Side-chain swaps in a minibinder against a von Willebrand factor type A domain

The target was a von Willebrand factor type A domain from Frankiaceae: MPISLEKIEAQAPELLSLVKEARSRLSAQALDTARAKVALCVDHSGSMRALYVKGVVQRIAERALALATQFDDDGAIDVFIFDTGAVHAGELTLADYAGGIDRLRTGRRMGRTDYAAAMTLVREHFPADGLPVYVLFVTDGAPNSRTAARQELVTASQRNIFYKFLGVGEGPFDFLRRLDDLRGRPVDNAHFVEPDDIEALDDRQVFDLLLAEYPQWLDEARKAGLLT

The starting design was a minibinder of 78 residues: NPLEGLTPSEREERIRAPFVAIALATAAEDIAMGNDKELQDAIDVAQRRQPRNAFEDGVLAILLAERERRIMAGTFHP

Backbone model:
């Protein structure tokens, strides 16, 4: 059951308009009864600092949380942070979302860009026989190891895991643009989007961007026997 | 019940206050590490957001305080 608008208004009234828009765009995609776990992977490399300070990452997390309230009875997102390595930093909920990205990264130094470490943690965290996992993967550049990142994506393609890669900042994004060329996958489990300025998009545009290709993946993953 | 009798907005603020304090400490560290252009850009972004929640108000206050510190030290050149 999605979290009711009444509960959103009581617990997190500032998110009410986001949740209403998420619900509207899910209905438009015939996903109004779909259930999923939502994970957020955030690039914590030094080049991302300005985006954290300006609140861009926090606002992306709030949109992921809005989706989660409509996909999951718990209405929480799992946050994974990656830099030189990766950690499962915890969850964001309706009770603790404000400033939650900064809270969850407390004490962590910005470093490199280890995509594969984060992707491995996601695959290890969620059960293969559970709900589909929607991963919003936020990055401003290329991975430390393209080979390791490609291998993890191939491995994850055999799981109930969908990756929405969201390019923020200045890139470069040549690695992500070529993910559709990646062979050896039973389903195409990844979609890359790189809006010029995600902060310039209205909420409808953001949710349409986040939901693009997800219904198609659900159909393909179900046919491939990856979903229960 | 310490939440009894509070409006929805007052209850929300009281529940969130400890989490906001931790978040602001982390934000302050990153704000201090940014160059002057990044600091001014962040101020401009924060000032344009309306309305702001308690975390966002806190970030703006920290940004403005850091700019003032650099101005007083004679180092602010965005």

All structures and binding effects described here were computed rather than measured.

The site had three main parts: target residues A10 to E14, a stretch from R49 to R59, and another from A95 to T106. It was rich in arginine and lysine, whose side chains offer both a positive tip and a nonpolar stem. The binder lay across it mainly through helix 1, with further contacts from helix 2, helix 3 and the loop between them. Each trial was made on the best design so far, called the baseline, and compared with it.

Trial 1 gave the binder R to H at position 16, and it was predicted to bind far worse. From helix 1, the arginine had hydrogen-bonded to the backbone of target Q11 and L94. Histidine made no lasting contact, and the binder shifted on the target. The shorter side chain probably could not bridge those separate stretches of backbone.

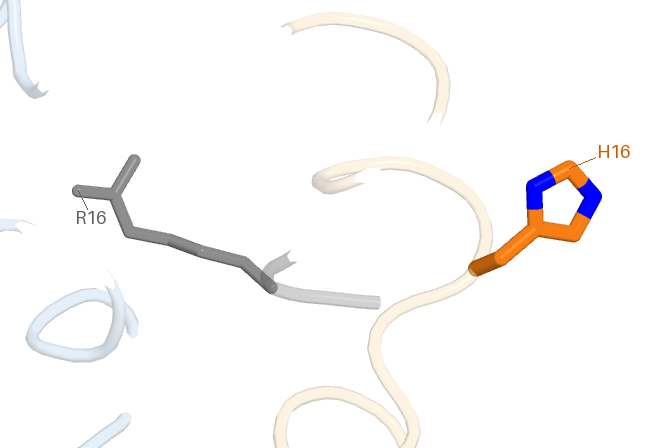
R to H at position 16, with the old binder laid onto the new pose, the old side chain gray and the new one orange; target residues, blue in close-ups, are too distant to be drawn here. Only one of the repeated predictions is pictured each time, with dashes for its possible hydrogen bonds; only those that persist from model to model count as bonds in the text.

Trial 2 evaluated F to Y at position 55, which helped predicted binding. In helix 3, phenylalanine had rested against target A98 and G99. Tyrosine kept that packing, reached target D102 and hydrogen-bonded to it. The added hydroxyl seems to have been worth more than the packing that binder T26 lost against target T106. Y55 joined the baseline.

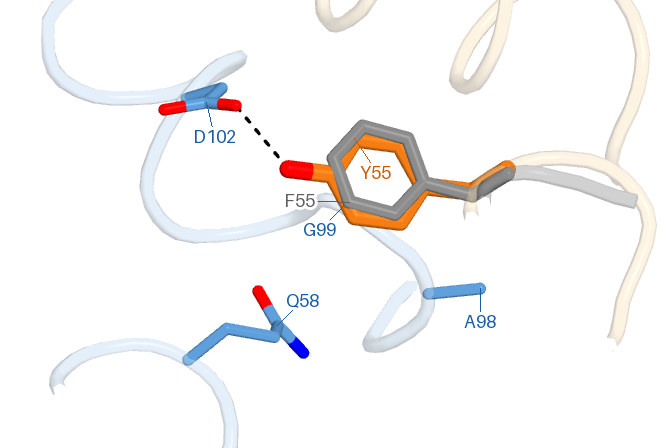
F to Y at position 55, with target Q58, A98, G99 and D102.

With I to D at position 22, trial 3 ended up with a much weaker binder in the prediction. This helix 1 isoleucine had packed against target R103 and T106, which aspartate hardly reached. An acid near an arginine can look attractive, but nonpolar contact was apparently what counted here.

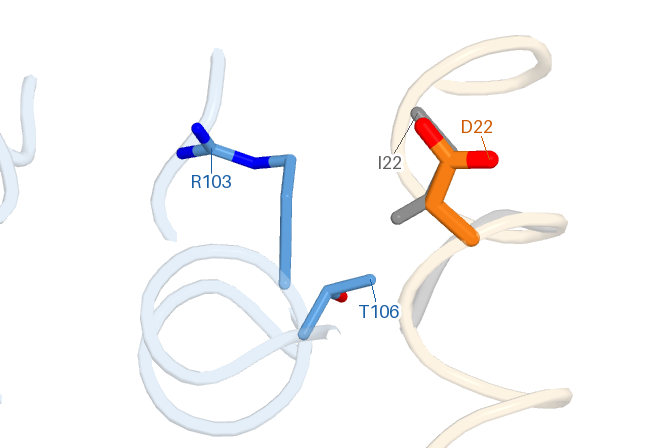
I to D at position 22, with target R103 and T106.

In trial 4, A to K at position 42 sent predicted affinity sharply down. The alanine, in helix 2, had only grazed target V53 and K54. The lysine variant could not be placed reliably on the target, so its contacts were unknown. Crowding was a plausible cause, perhaps made worse by a positive charge beside target K54.

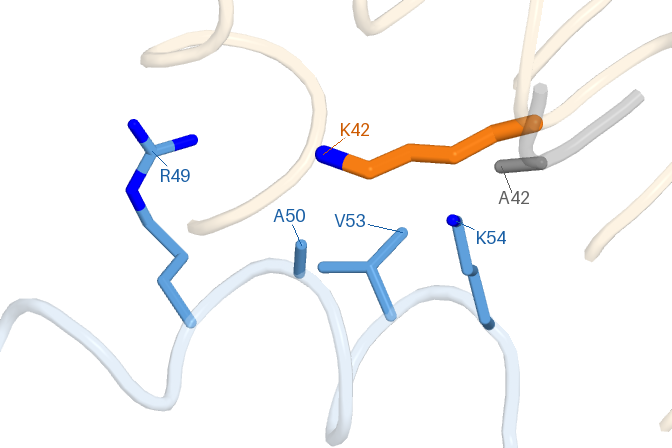
A to K at position 42, with target R49, A50, V53 and K54.

Computed binding with R to L at position 49 worsened in trial 5. This arginine, in a binder loop, had lain against target R59 despite their like charges. Leucine removed the repulsion and kept the packing, so the local contacts did not explain the result. Farther away, binder Y55 stopped packing against target D102, which may have contributed.

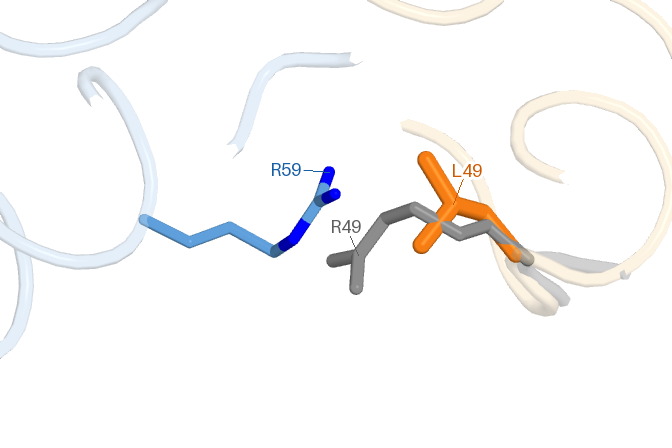
R to L at binder position 49, with target R59.

According to the modelling in trial 6, I to R at position 15 increased binding. Neither side chain at this helix 1 position kept a stable contact with the target, leaving the gain without a direct explanation. Arginine may simply have suited the binder's own helix surface better. R15 was carried forward with Y55.

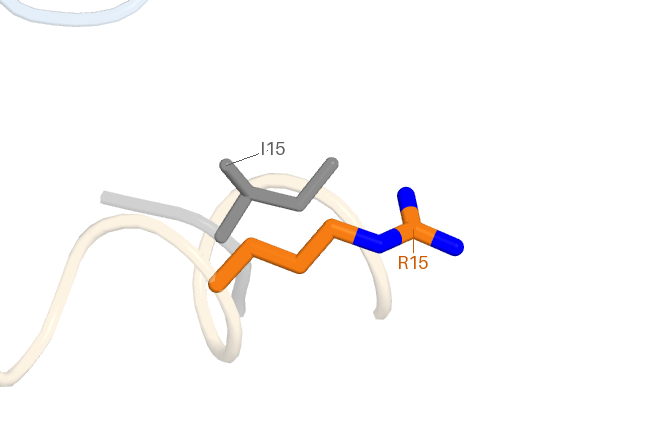
I to R at position 15, with no target residue near enough to be drawn.

Given E to I at position 12 in trial 7, the binder was expected to bind about as well as the baseline. The helix 1 glutamate had only brushed target A95, whereas isoleucine packed against target P13. Binder R16 gained packing with target A98 but lost its hydrogen bonds to the backbone of target L94 and A95, and binder E13 came near the like-charged target E14. Gains and losses may have cancelled, and the baseline stayed as it was.

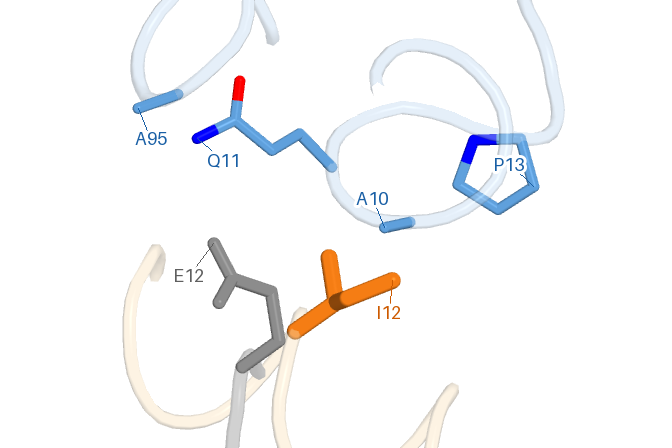
E to I at position 12, with target A10, Q11, P13 and A95.

Trial 8 tested A to H at position 27 together with V to W at position 45, a pair that hurt predicted binding. In helix 1, alanine had scarcely met target D102, while histidine packed against target V53 and D102 and hydrogen-bonded to D102 and the V53 backbone. In helix 2, tryptophan kept valine's contact with target K54 and added target E199. However, binder T26 lost its hydrogen bond to the D102 backbone. The added bulk may have disturbed the existing fit, though neither swap could be blamed alone.

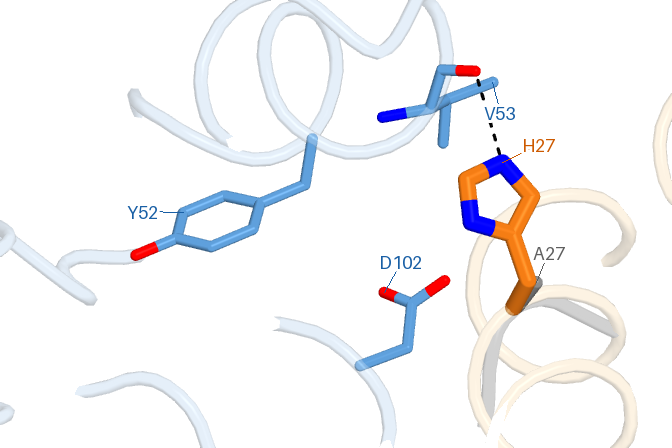
A to H at position 27, with target Y52, V53 and D102.

Trial 9 combined R to Y at position 49 with Y to K at position 55, and the modelled binder came out far weaker. In the baseline, binder R49 had touched target R59, and binder Y55 had covered target A98 and G99 while bonding to D102. No dependable arrangement emerged for the variant. Losing the ring at 55 was a reasonable suspect, but its effect could not be separated from that of the loop swap.

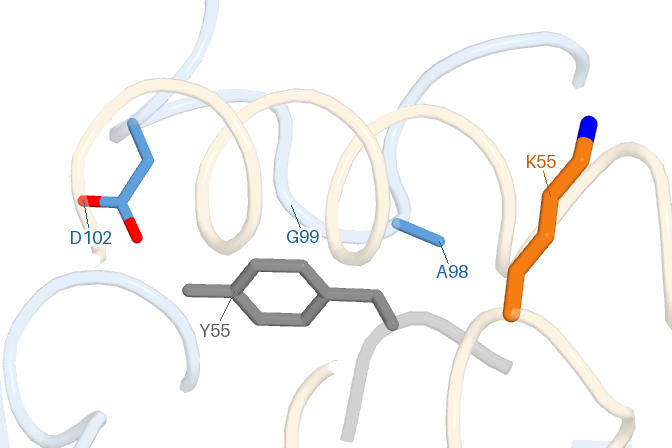
Y to K at position 55, with the variant laid onto the earlier design's pose beside target A98, G99 and D102.

For trial 10, with I to E at position 22 and I to M at position 31, computed affinity fell steeply. Both sat in helix 1. Methionine retained isoleucine's contact with target V53, while glutamate packed against target R103 but no longer T106. Binder R16 also lost its bonds to the backbone of target L94 and A95, and binder A23 lost contact with target D102. The result echoed the aspartate at 22, suggesting that acids suited that position poorly, although methionine may have shared the cost.

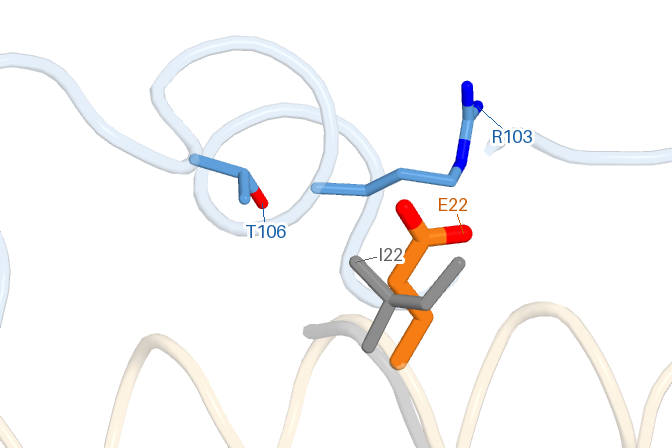
I to E at position 22, with target R103 and T106.

Predicted binding with L to W at position 63 worsened greatly in trial 11. The helix 3 leucine had made only marginal contact with target V53. Tryptophan packed against it, but binder D30 lost its packing with target R49. That small exchange hardly accounted for so large a drop, and the big ring may have strained the packing among the binder's own helices.

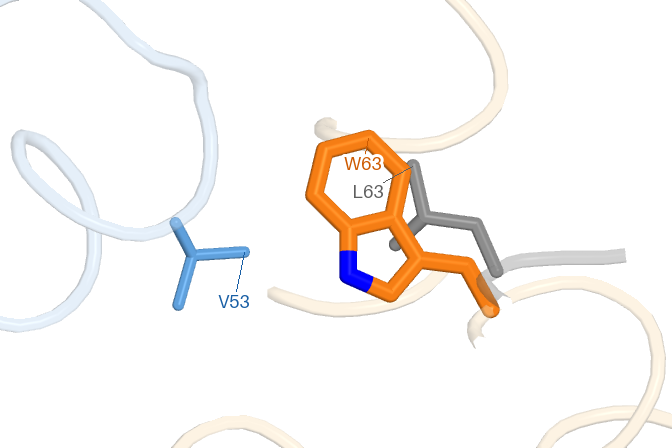
L to W at position 63, with target V53.

In the model for trial 12, E to I at position 12 plus G to L at position 34 increased binding. Glycine, in the loop after helix 1, had hardly touched target R49. Leucine spread across target R49, A50 and V53, where an arginine stem and small nonpolar side chains offered a hydrophobic patch. Binder D41 also gained a salt bridge to target K54. As before, I12 met target P13, and binder R16 traded its bonds to target L94 and A95 for packing against A98. Because the position 12 swap alone had been neutral on the same baseline, leucine probably supplied the gain. Both swaps entered the baseline.

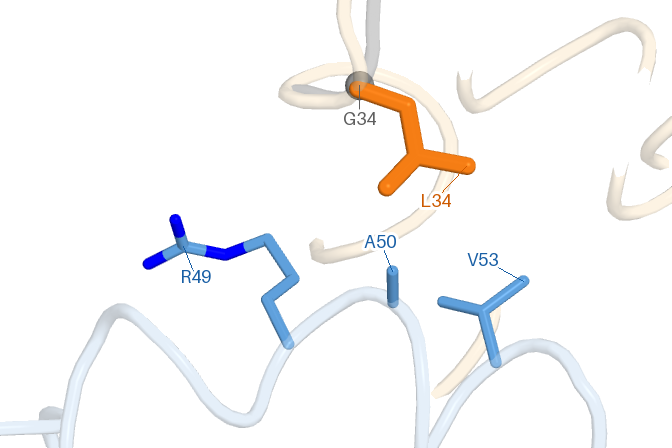
G to L at position 34, with target R49, A50 and V53.

When trial 13 gave the binder A to Q at position 42, it was predicted to bind far worse. Glutamine packed against target V53 and K54, which alanine had only skimmed, and hydrogen-bonded to the backbone of target A50 and K54. Meanwhile, binder L34 lost contact with target R49 and A50, and the salt bridge from binder D41 disappeared. With both lysine and neutral glutamine faring badly, size was the likelier common problem.

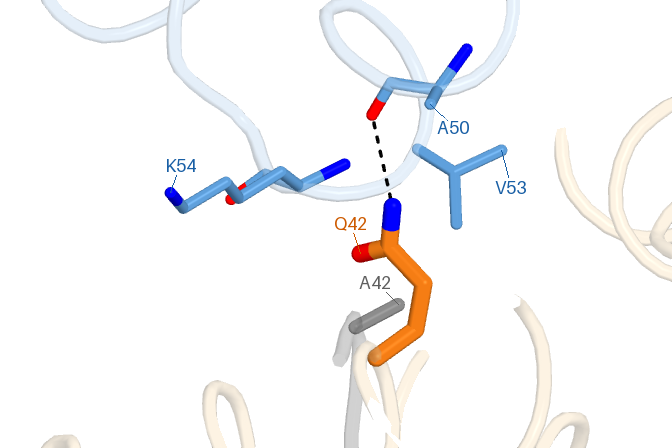
A to Q at position 42, with target A50, V53 and K54.

Trial 14 assessed L to R at position 34, which hurt computed binding. Arginine still lay against target R49 and V53, but it gave up A50 and brought a positive charge close to target R49. Binder D30 gained contact with target V53, while binder T26, I31 and D41 lost their packing with T106, packing with V53 and salt bridge to K54, respectively. The patch appeared to prefer an uncharged, hydrophobic partner.

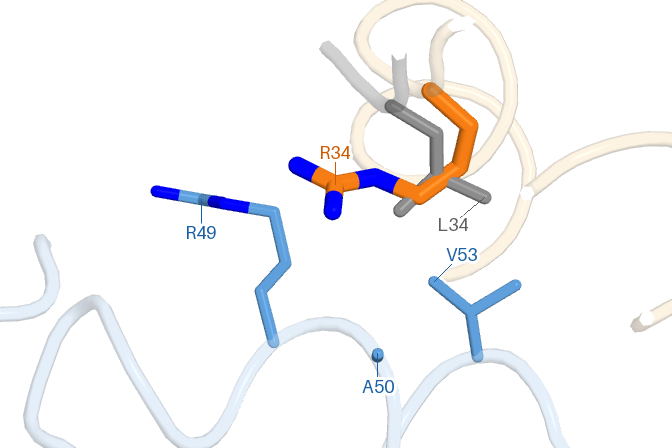
L to R at position 34, with target R49, A50 and V53.

Modelled binding with M to L at position 33 held about level in trial 15. At the end of helix 1, both side chains leaned on target R49, so one medium-sized nonpolar residue seemed able to stand in for the other. The baseline kept methionine.

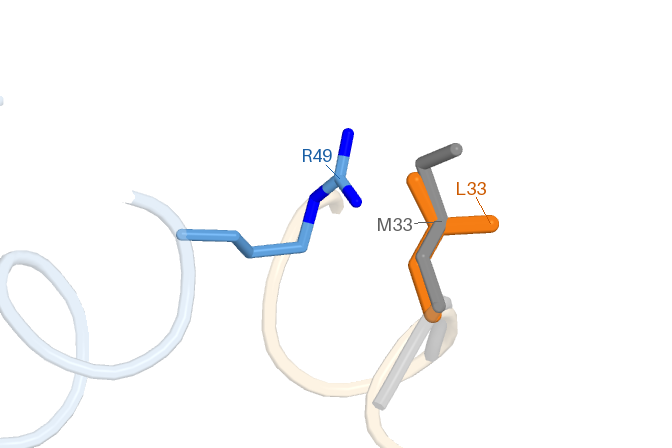
M to L at position 33, with target R49.

The best design overall came from trial 12 and was predicted to bind far better than the start. It carried E to I at position 12, I to R at position 15, G to L at position 34 and F to Y at position 55.

Its sequence was: NPLEGLTPSERIERRRAPFVAIALATAAEDIAMLNDKELQDAIDVAQRRQPRNAYEDGVLAILLAERERRIMAGTFHP

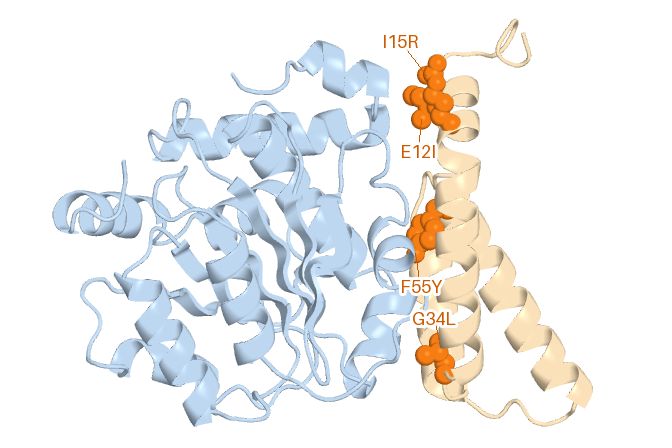
The whole final complex, with the target pale blue, the binder pale orange and the side chains that differ from the start shown as orange spheres.

Against this target, the predictions favored an interface carried by binder helix 1, with a long arginine at 16 to reach the target backbone and a nonpolar isoleucine at 22 against target R103 and T106. Binder F19, A23, T26 and D30 added packing, hydrogen bonds and salt bridges, though none was varied. Beyond that helix, the predictions favored a hydrophobic leucine at 34 over target R49, A50 and V53, and a tyrosine at 55 whose ring covered target A98 and G99 while its hydroxyl reached D102. Arginine was preferred at binder positions 15 and 49 for reasons the contacts left unclear, and positions 12 and 33 tolerated the swaps tried.

The changes to avoid, by these predictions, were a shorter side chain at 16, an acid at 22, a positive charge at 34, and extra bulk at 42 or 63, or at 27 and 45 together. New contacts from a larger side chain often failed to make up for the ones it displaced.